# Substitutions in a minibinder directed at phage r1t RusA

The target was the crossover junction endodeoxyribonuclease RusA from Lactococcus phage r1t.

Target sequence: MKFEFEFELDKMPTTQQQKGIKKVKGKLQFYDRRGTNNYSLKAQLMKNKPKECFEKNVPLKLSVTFFYAIKQKKRWWQWKTSRPDLDNLMKNLQDYMTKLRYYSDDSQIVWLEAKKVNDEKNRIEIEITEV

Starting binder sequence: GRIKLEIIIRKLKGDDDEVDEELYYKDDDNGDEESIKYYKSGGWEMIMTYYFDVDDDELDEEYEKAKKLAKKIKKDLKKIFKDLNTEISVTVTV

Here is the predicted structure of the unmutated complex.
Amino acid sequence: MKFEFEFELDKMPTTQQQKGIKKVKGKLQFYDRRGTNNYSLKAQLMKNKPKECFEKNVPLKLSVTFFYAIKQKKRWWQWKTSRPDLDNLMKNLQDYMTKLRYYSDDSQIVWLEAKKVNDEKNRIEIEITEV
Amino acid sequence: GRIKLEIIIRKLKGDDDEVDEELYYKDDDNGDEESIKYYKSGGWEMIMTYYFDVDDDELDEEYEKAKKLAKKIKKDLKKIFKDLNTEISVTVTV
Repeated sequence: MKFEFEFELDKMPTTQQQKGIKKVKGKLQFYDRRGTNNYSLKAQLMKNKPKECFEKNVPLKLSVTFFYAIKQKKRWWQWKTSRPDLDNLMKNLQDYMTKLRYYSDDSQIVWLEAKKVNDEKNRIEIEITEV
Repeated sequence: GRIKLEIIIRKLKGDDDEVDEELYYKDDDNGDEESIKYYKSGGWEMIMTYYFDVDDDELDEEYEKAKKLAKKIKKDLKKIFKDLNTEISVTVTV
């Protein structure tokens, strides 16, 4: 299966801020919670969810491209070499795809490809295929 | 005080949908909750609940900020689901 959706850059979730920072008492931390920042990704993944989960133990290839908007047209489809880190993006994305029943277990992903590029619009392109 | 922000998205197919599967997750550290129900008809319900602890003397101000955030979230979700028959609710309570 293959699908894509537009995604606001400031809502592109990462796992970077998961470590042991104590909450500051007396301050609302809506913007620091991954859940609040992640609602858009969760919604887009639910919208695009396949009707049937891939069968248990079937080997899968997961291919993902993160496109980040840049105004300079000559830079479109060129590699994005700045933050966020691709591994953090992928960890969060895969955790949600498992929760939403795209597949039974992320251990089924035997072939993982991920790319980060500049483009006209912020979007994520996702492809899952049986190997 | 504690502020609760709750996001509910429903894609309903019929009146008396029978639940096929229900998934639930609660974060042990902050108490945030997520549930997903799948119906045999092909409909679903997603609930995301966030909890925020604030000082009592700042509660009114933070509650107003949370209500503004809830309106933004609802607008964003309506755009995402514009082509689906969905019900969307985003509420803030104390």

Structures and outcomes were computed rather than measured, each effect coming from a comparison of predicted interfaces.

(1) Asn30Asp/Tyr38Phe was made in the starting design, the initial template (the best design so far). Loop residue Asn30 had no stable partner, while Tyr38, in strand 3, touched target Lys49 and hydrogen-bonded to the Leu100 backbone. By the model's reckoning, the candidate bound about as well as the template, which was kept. Asp30 formed a salt bridge with target Arg34, and Phe38 lay against target Met46, Lys49, Leu100 and Arg101, perhaps offsetting the lost hydrogen bond.

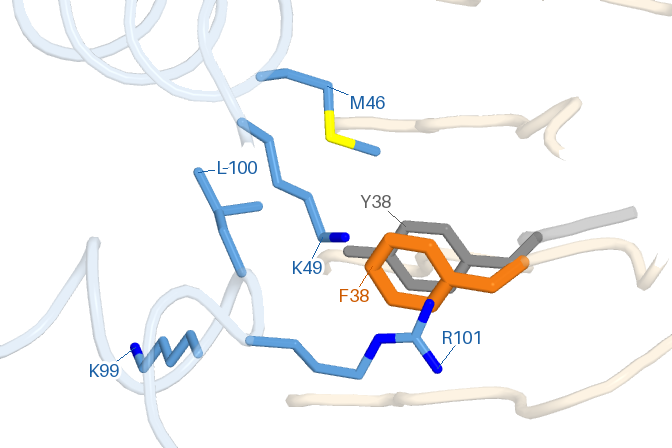
Tyr38Phe beside target Met46, Lys49, Leu100 and Arg101, with the old side chain gray, the new one orange and target residues blue. Throughout, dashed lines are the polar contacts of just the one model drawn; some don't hold up in repeat predictions, and the text doesn't count them.

(2) Tyr51Gln/Leu77Phe altered a strand 4 residue without steady contacts and a helix residue resting on target Tyr39. Predicted recognition of the target was poorer than in the template, and the pair was dropped. The Gln51 backbone hydrogen-bonded to target Arg34, and Phe77 touched target Tyr39 and Ala43. The binder shifted, possibly to accommodate the larger ring, and its Met48 left target Tyr39.

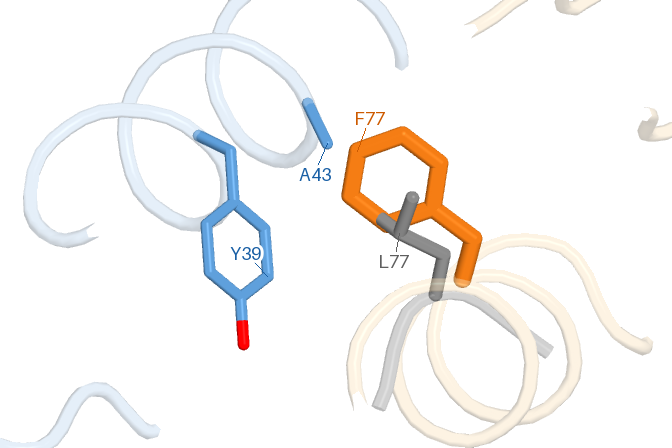
Leu77Phe with target Tyr39 and Ala43.

(3) Tyr50Gln/Ile80Tyr replaced a strand 4 tyrosine that grazed target Gly35, Tyr39 and Lys42, and a helix isoleucine against target Ala43 and Gln44. According to the prediction, the candidate bound much like the template, which stayed. Gln50 hydrogen-bonded to target Thr36 and Tyr80 to target Ser40, while the backbone bond from position 80 to target Lys47 persisted. The new bonds may only have repaid the cost of displacing water.

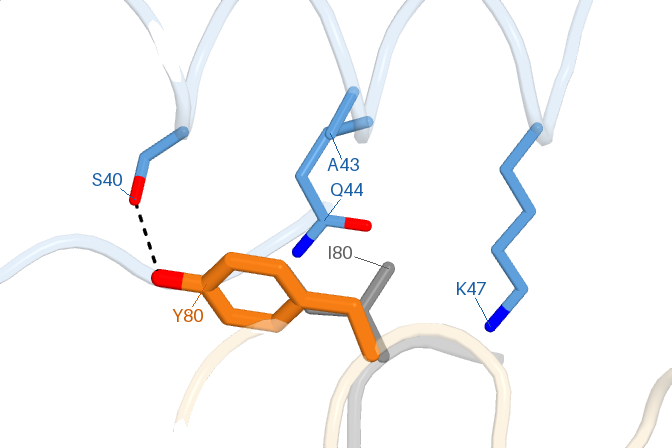
Ile80Tyr with target Ser40, Ala43, Gln44 and Lys47.

(4) Lys11Tyr/Asn30Thr changed strand 1 and loop residues that both lacked stable target contacts. The computed effect on binding was slightly favorable, and the candidate became the template. Tyr11 found no partner and Thr30 only brushed target Gln18, Lys19 and Arg33, so the contacts did not explain the gain.

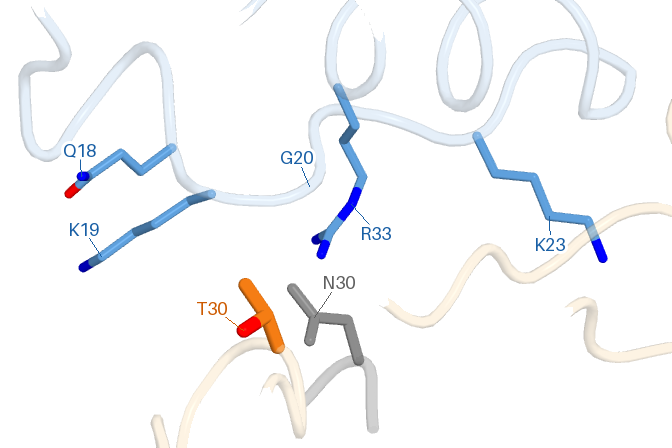
Asn30Thr near target Gln18, Lys19 and Arg33.

(5) Lys65Asp reversed the charge of a helix residue lying against target Tyr31. With it in place, the binder was predicted to roughly match the template, and it was not retained. Asp65 made no lasting contact. Binder Glu58 lost a salt bridge to target Lys27 while binder Glu34 gained one to target Lys99, plausibly an even exchange.

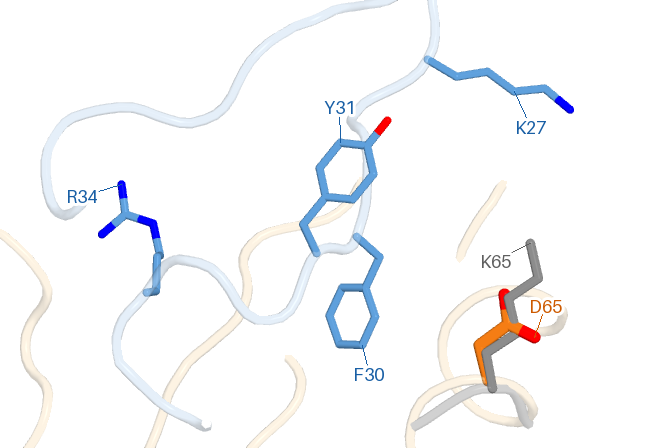
Lys65Asp with target Lys27, Phe30, Tyr31 and Arg34.

(6) Tyr25Lys/Thr30Tyr/Glu61Tyr replaced a strand 2 ring against target Lys99, the lightly engaged loop threonine and a helix glutamate without a steady partner. The model rated the candidate about as good a binder as the template, which remained. Tyr30 hydrogen-bonded to the target's Lys19 backbone and touched its Ile21 and Arg34, whereas Lys25 scarcely reached target Lys99. Gains and losses may have cancelled.

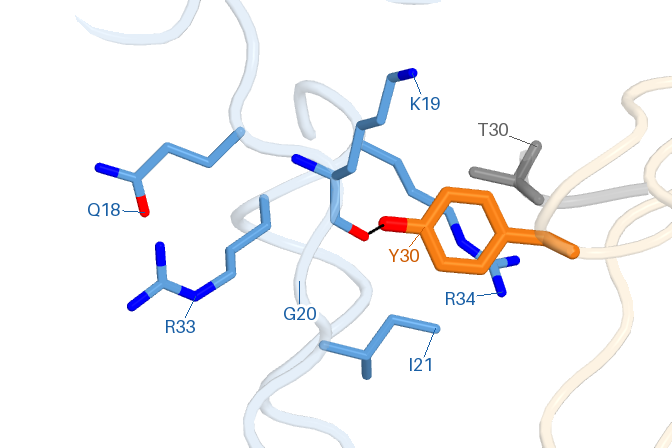
Thr30Tyr with target Lys19, Ile21, Arg33 and Arg34.

(7) Asp32Asn/Lys65Asp altered a strand 3 aspartate paired with target Arg33 and the lysine against target Tyr31. Modelled recognition was about equal to that of the template, and neither substitution was kept. Neither new residue held a contact. Since Lys65Asp alone had also been neutral, the salt bridge to target Arg33 seemed dispensable.

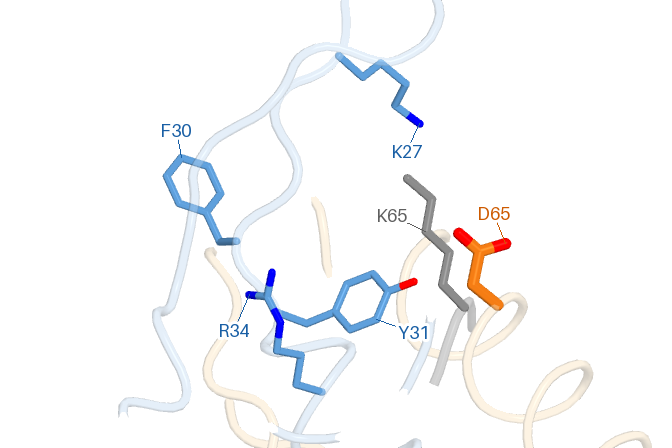
Lys65Asp near target Lys27, Phe30, Tyr31 and Arg34.

(8) Lys72Met/Ile80Val changed two helix residues, the first skimming target Tyr39 and the second resting on target Ala43 and Gln44. The candidate was predicted to bind slightly worse than the template and was set aside. Met72 reached target Tyr31, and Val80 touched target Ala43, Gln44 and Lys47. The smaller valine may have filled that surface less well, although neither substitution was tested alone.

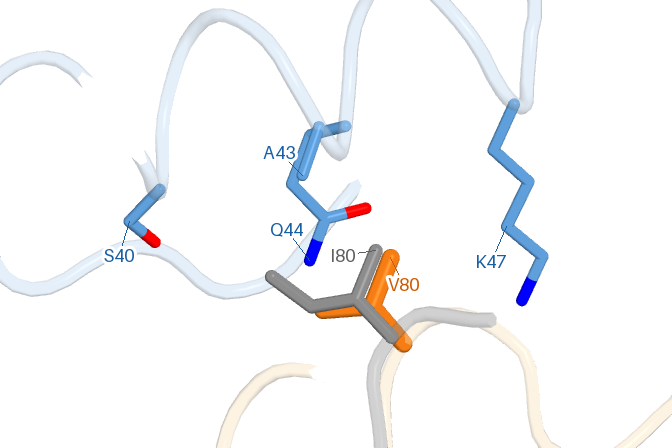
Ile80Val with target Ser40, Ala43, Gln44 and Lys47.

(9) Leu69Asp placed a charge at a helix position with no stable contact in the template. Its computed effect on binding was essentially null, and leucine was kept. Asp69 formed a salt bridge with target Arg34, but binder Lys65 and Ala66 parted from target Tyr31 and Phe30, respectively, which perhaps cancelled any benefit.

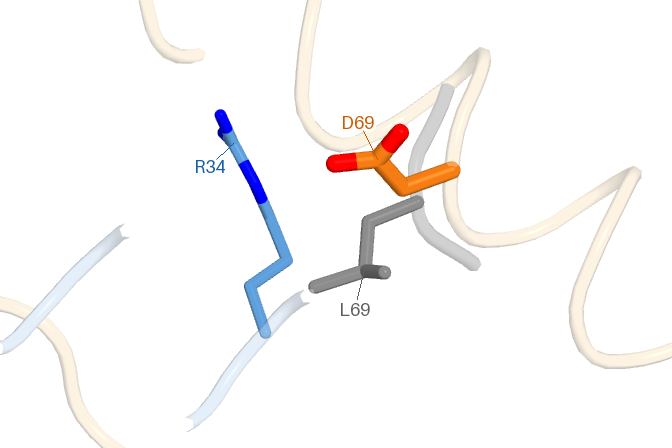
Leu69Asp with target Arg34.

(10) Glu34Met/Lys65Glu/Lys67Thr replaced a strand 3 glutamate salt-bridged to target Lys42 and two helix lysines, the first against target Tyr31 and the second unengaged. With these in place, the candidate was expected to outbind the template, and it succeeded it. Met34 lay against target Lys42, Lys99 and Leu100, Glu65 still touched target Tyr31, and Thr67 had no partner. Binder Tyr25 also gained a hydrogen bond to the target's Lys99 backbone. Methionine plausibly suited the leucine and the hydrocarbon stems of the lysines, but its contribution was not isolated.

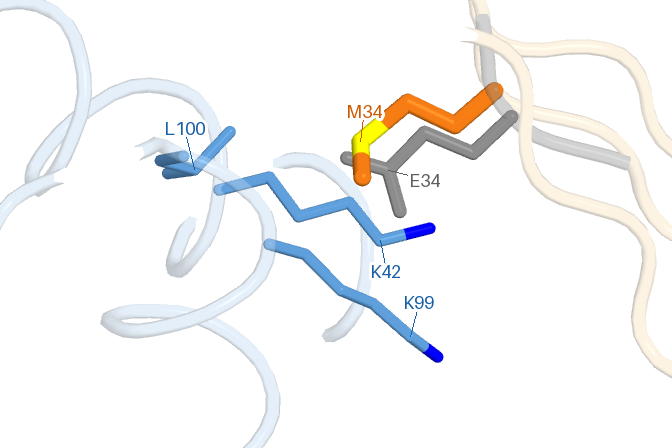
Glu34Met with target Lys42, Lys99 and Leu100.

(11) Trp44Leu/Leu84Tyr exchanged a strand 4 tryptophan on target Met46 and a loop leucine in marginal contact with target Lys47. By the model's reckoning, the candidate was a weaker binder than the template, and it was discarded. Leu44 still touched target Met46 and Tyr84 settled against target Lys47, but the binder moved and its Tyr25 lost the bond to target Lys99. Removing the broad indole ring may have loosened the fit, though Tyr84 could also have been responsible.

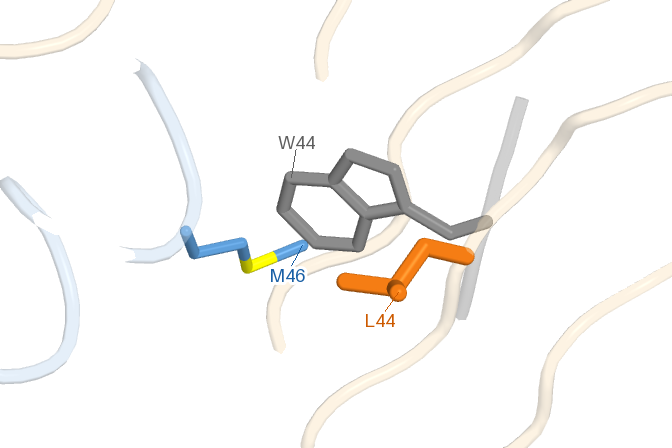
Trp44Leu with target Met46.

(12) Ala66Ile enlarged a helix residue that only grazed target Tyr31. Predicted recognition was slightly improved, making this candidate the template. Ile66 had no steady target contact, but the binder repositioned, bringing its Met46 against target Lys42 and its Tyr50 against target Thr36. The benefit was therefore probably indirect.

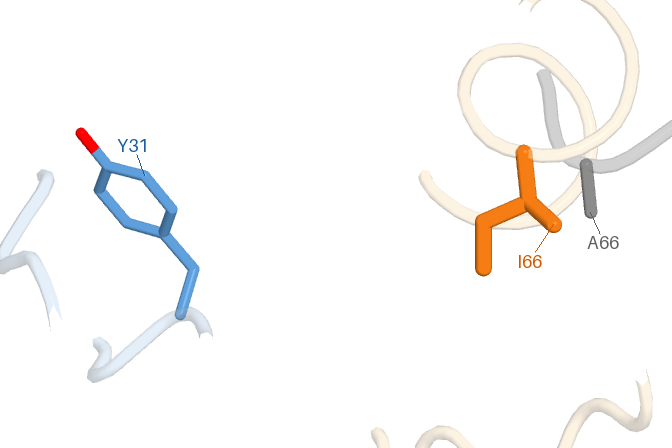
Ala66Ile near target Tyr31.

(13) Met34Trp replaced the methionine lying among target Lys42, Lys99 and Leu100. According to the prediction, binding hardly differed from that of the template, so methionine stayed. Trp34 kept those partners and added target Tyr96, but the binder shifted and its Ile36 left target Met46. The site appeared to tolerate extra bulk without rewarding it.

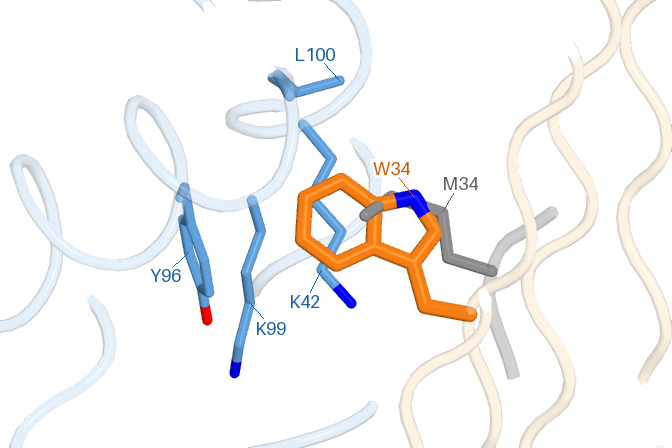
Met34Trp with target Lys42, Tyr96, Lys99 and Leu100.

(14) Phe52Glu/Asp57Gln/Ile73Tyr altered a strand 4 ring against target Arg34, a helix aspartate just reaching target Lys25 and a helix isoleucine on target Tyr39. The computed effect on binding was unfavorable, and the template stood. Gln57 hydrogen-bonded to target Lys25, and Tyr73 to the target's Thr36 and Arg34 backbone, but Glu52 lay near target Asp32. Charge repulsion, or the loss of packing by binder Met34 and Ile36 on target Leu100 and Met46, may have outweighed the new bonds.

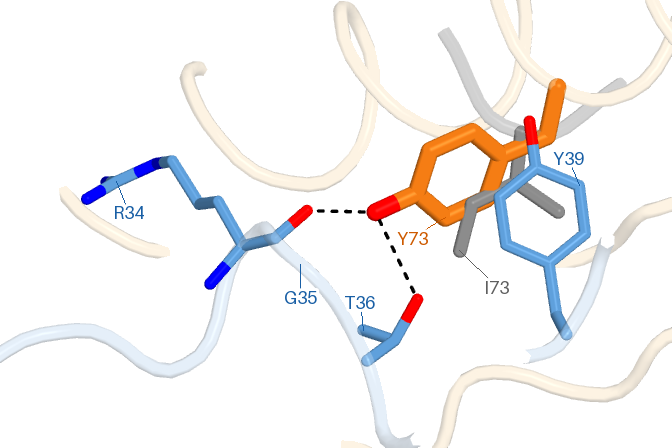
Ile73Tyr with target Arg34, Gly35, Thr36 and Tyr39.

The best design was candidate 12, which carried Lys11Tyr/Asn30Thr/Glu34Met/Lys65Glu/Ala66Ile/Lys67Thr and was predicted to bind far better than the starting design.

Final binder sequence: GRIKLEIIIRYLKGDDDEVDEELYYKDDDTGDEMSIKYYKSGGWEMIMTYYFDVDDDELDEEYEEITKLAKKIKKDLKKIFKDLNTEISVTVTV

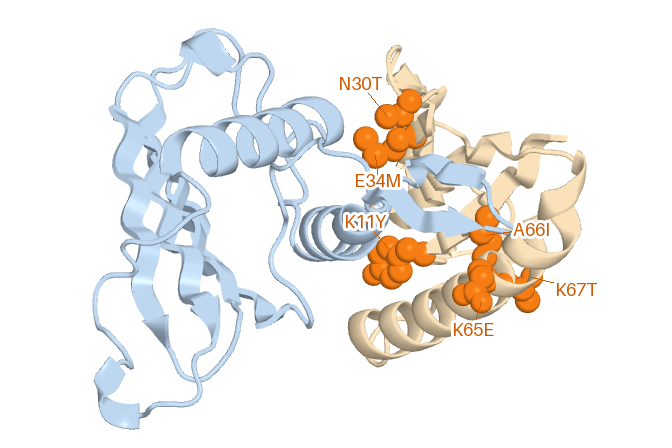
The final complex, with the target pale blue, the binder pale orange and side chains that differ from the start as orange spheres.

Overall, the predictions favored a largely nonpolar binder face covering the target from Tyr39 to Lys47 and around Lys99 and Leu100. On the binder's strands, this meant aromatic residues at 25, 38, 44 and 52, with Met34, Ile36, Met46 and Met48 supplying further hydrophobic packing; tryptophan served about equally at 34. On its helix, Ile73, Leu77 and the hydrogen-bonding Asp76 met target Tyr39, while Ile80 and Phe81 covered target Ser40, Ala43, Gln44 and Lys47. Binder Glu21 and Glu62 paired with target Arg101 and Lys22, although candidates that added salt bridges or hydrogen bonds often gained nothing.

The predictions disfavored candidates with aromatic bulk at binder position 73 or 77, a smaller residue at 44 or, slightly, at 80, or an acid at 52 near target Asp32. Each of these came with other substitutions, so the case for avoiding it remained an inference.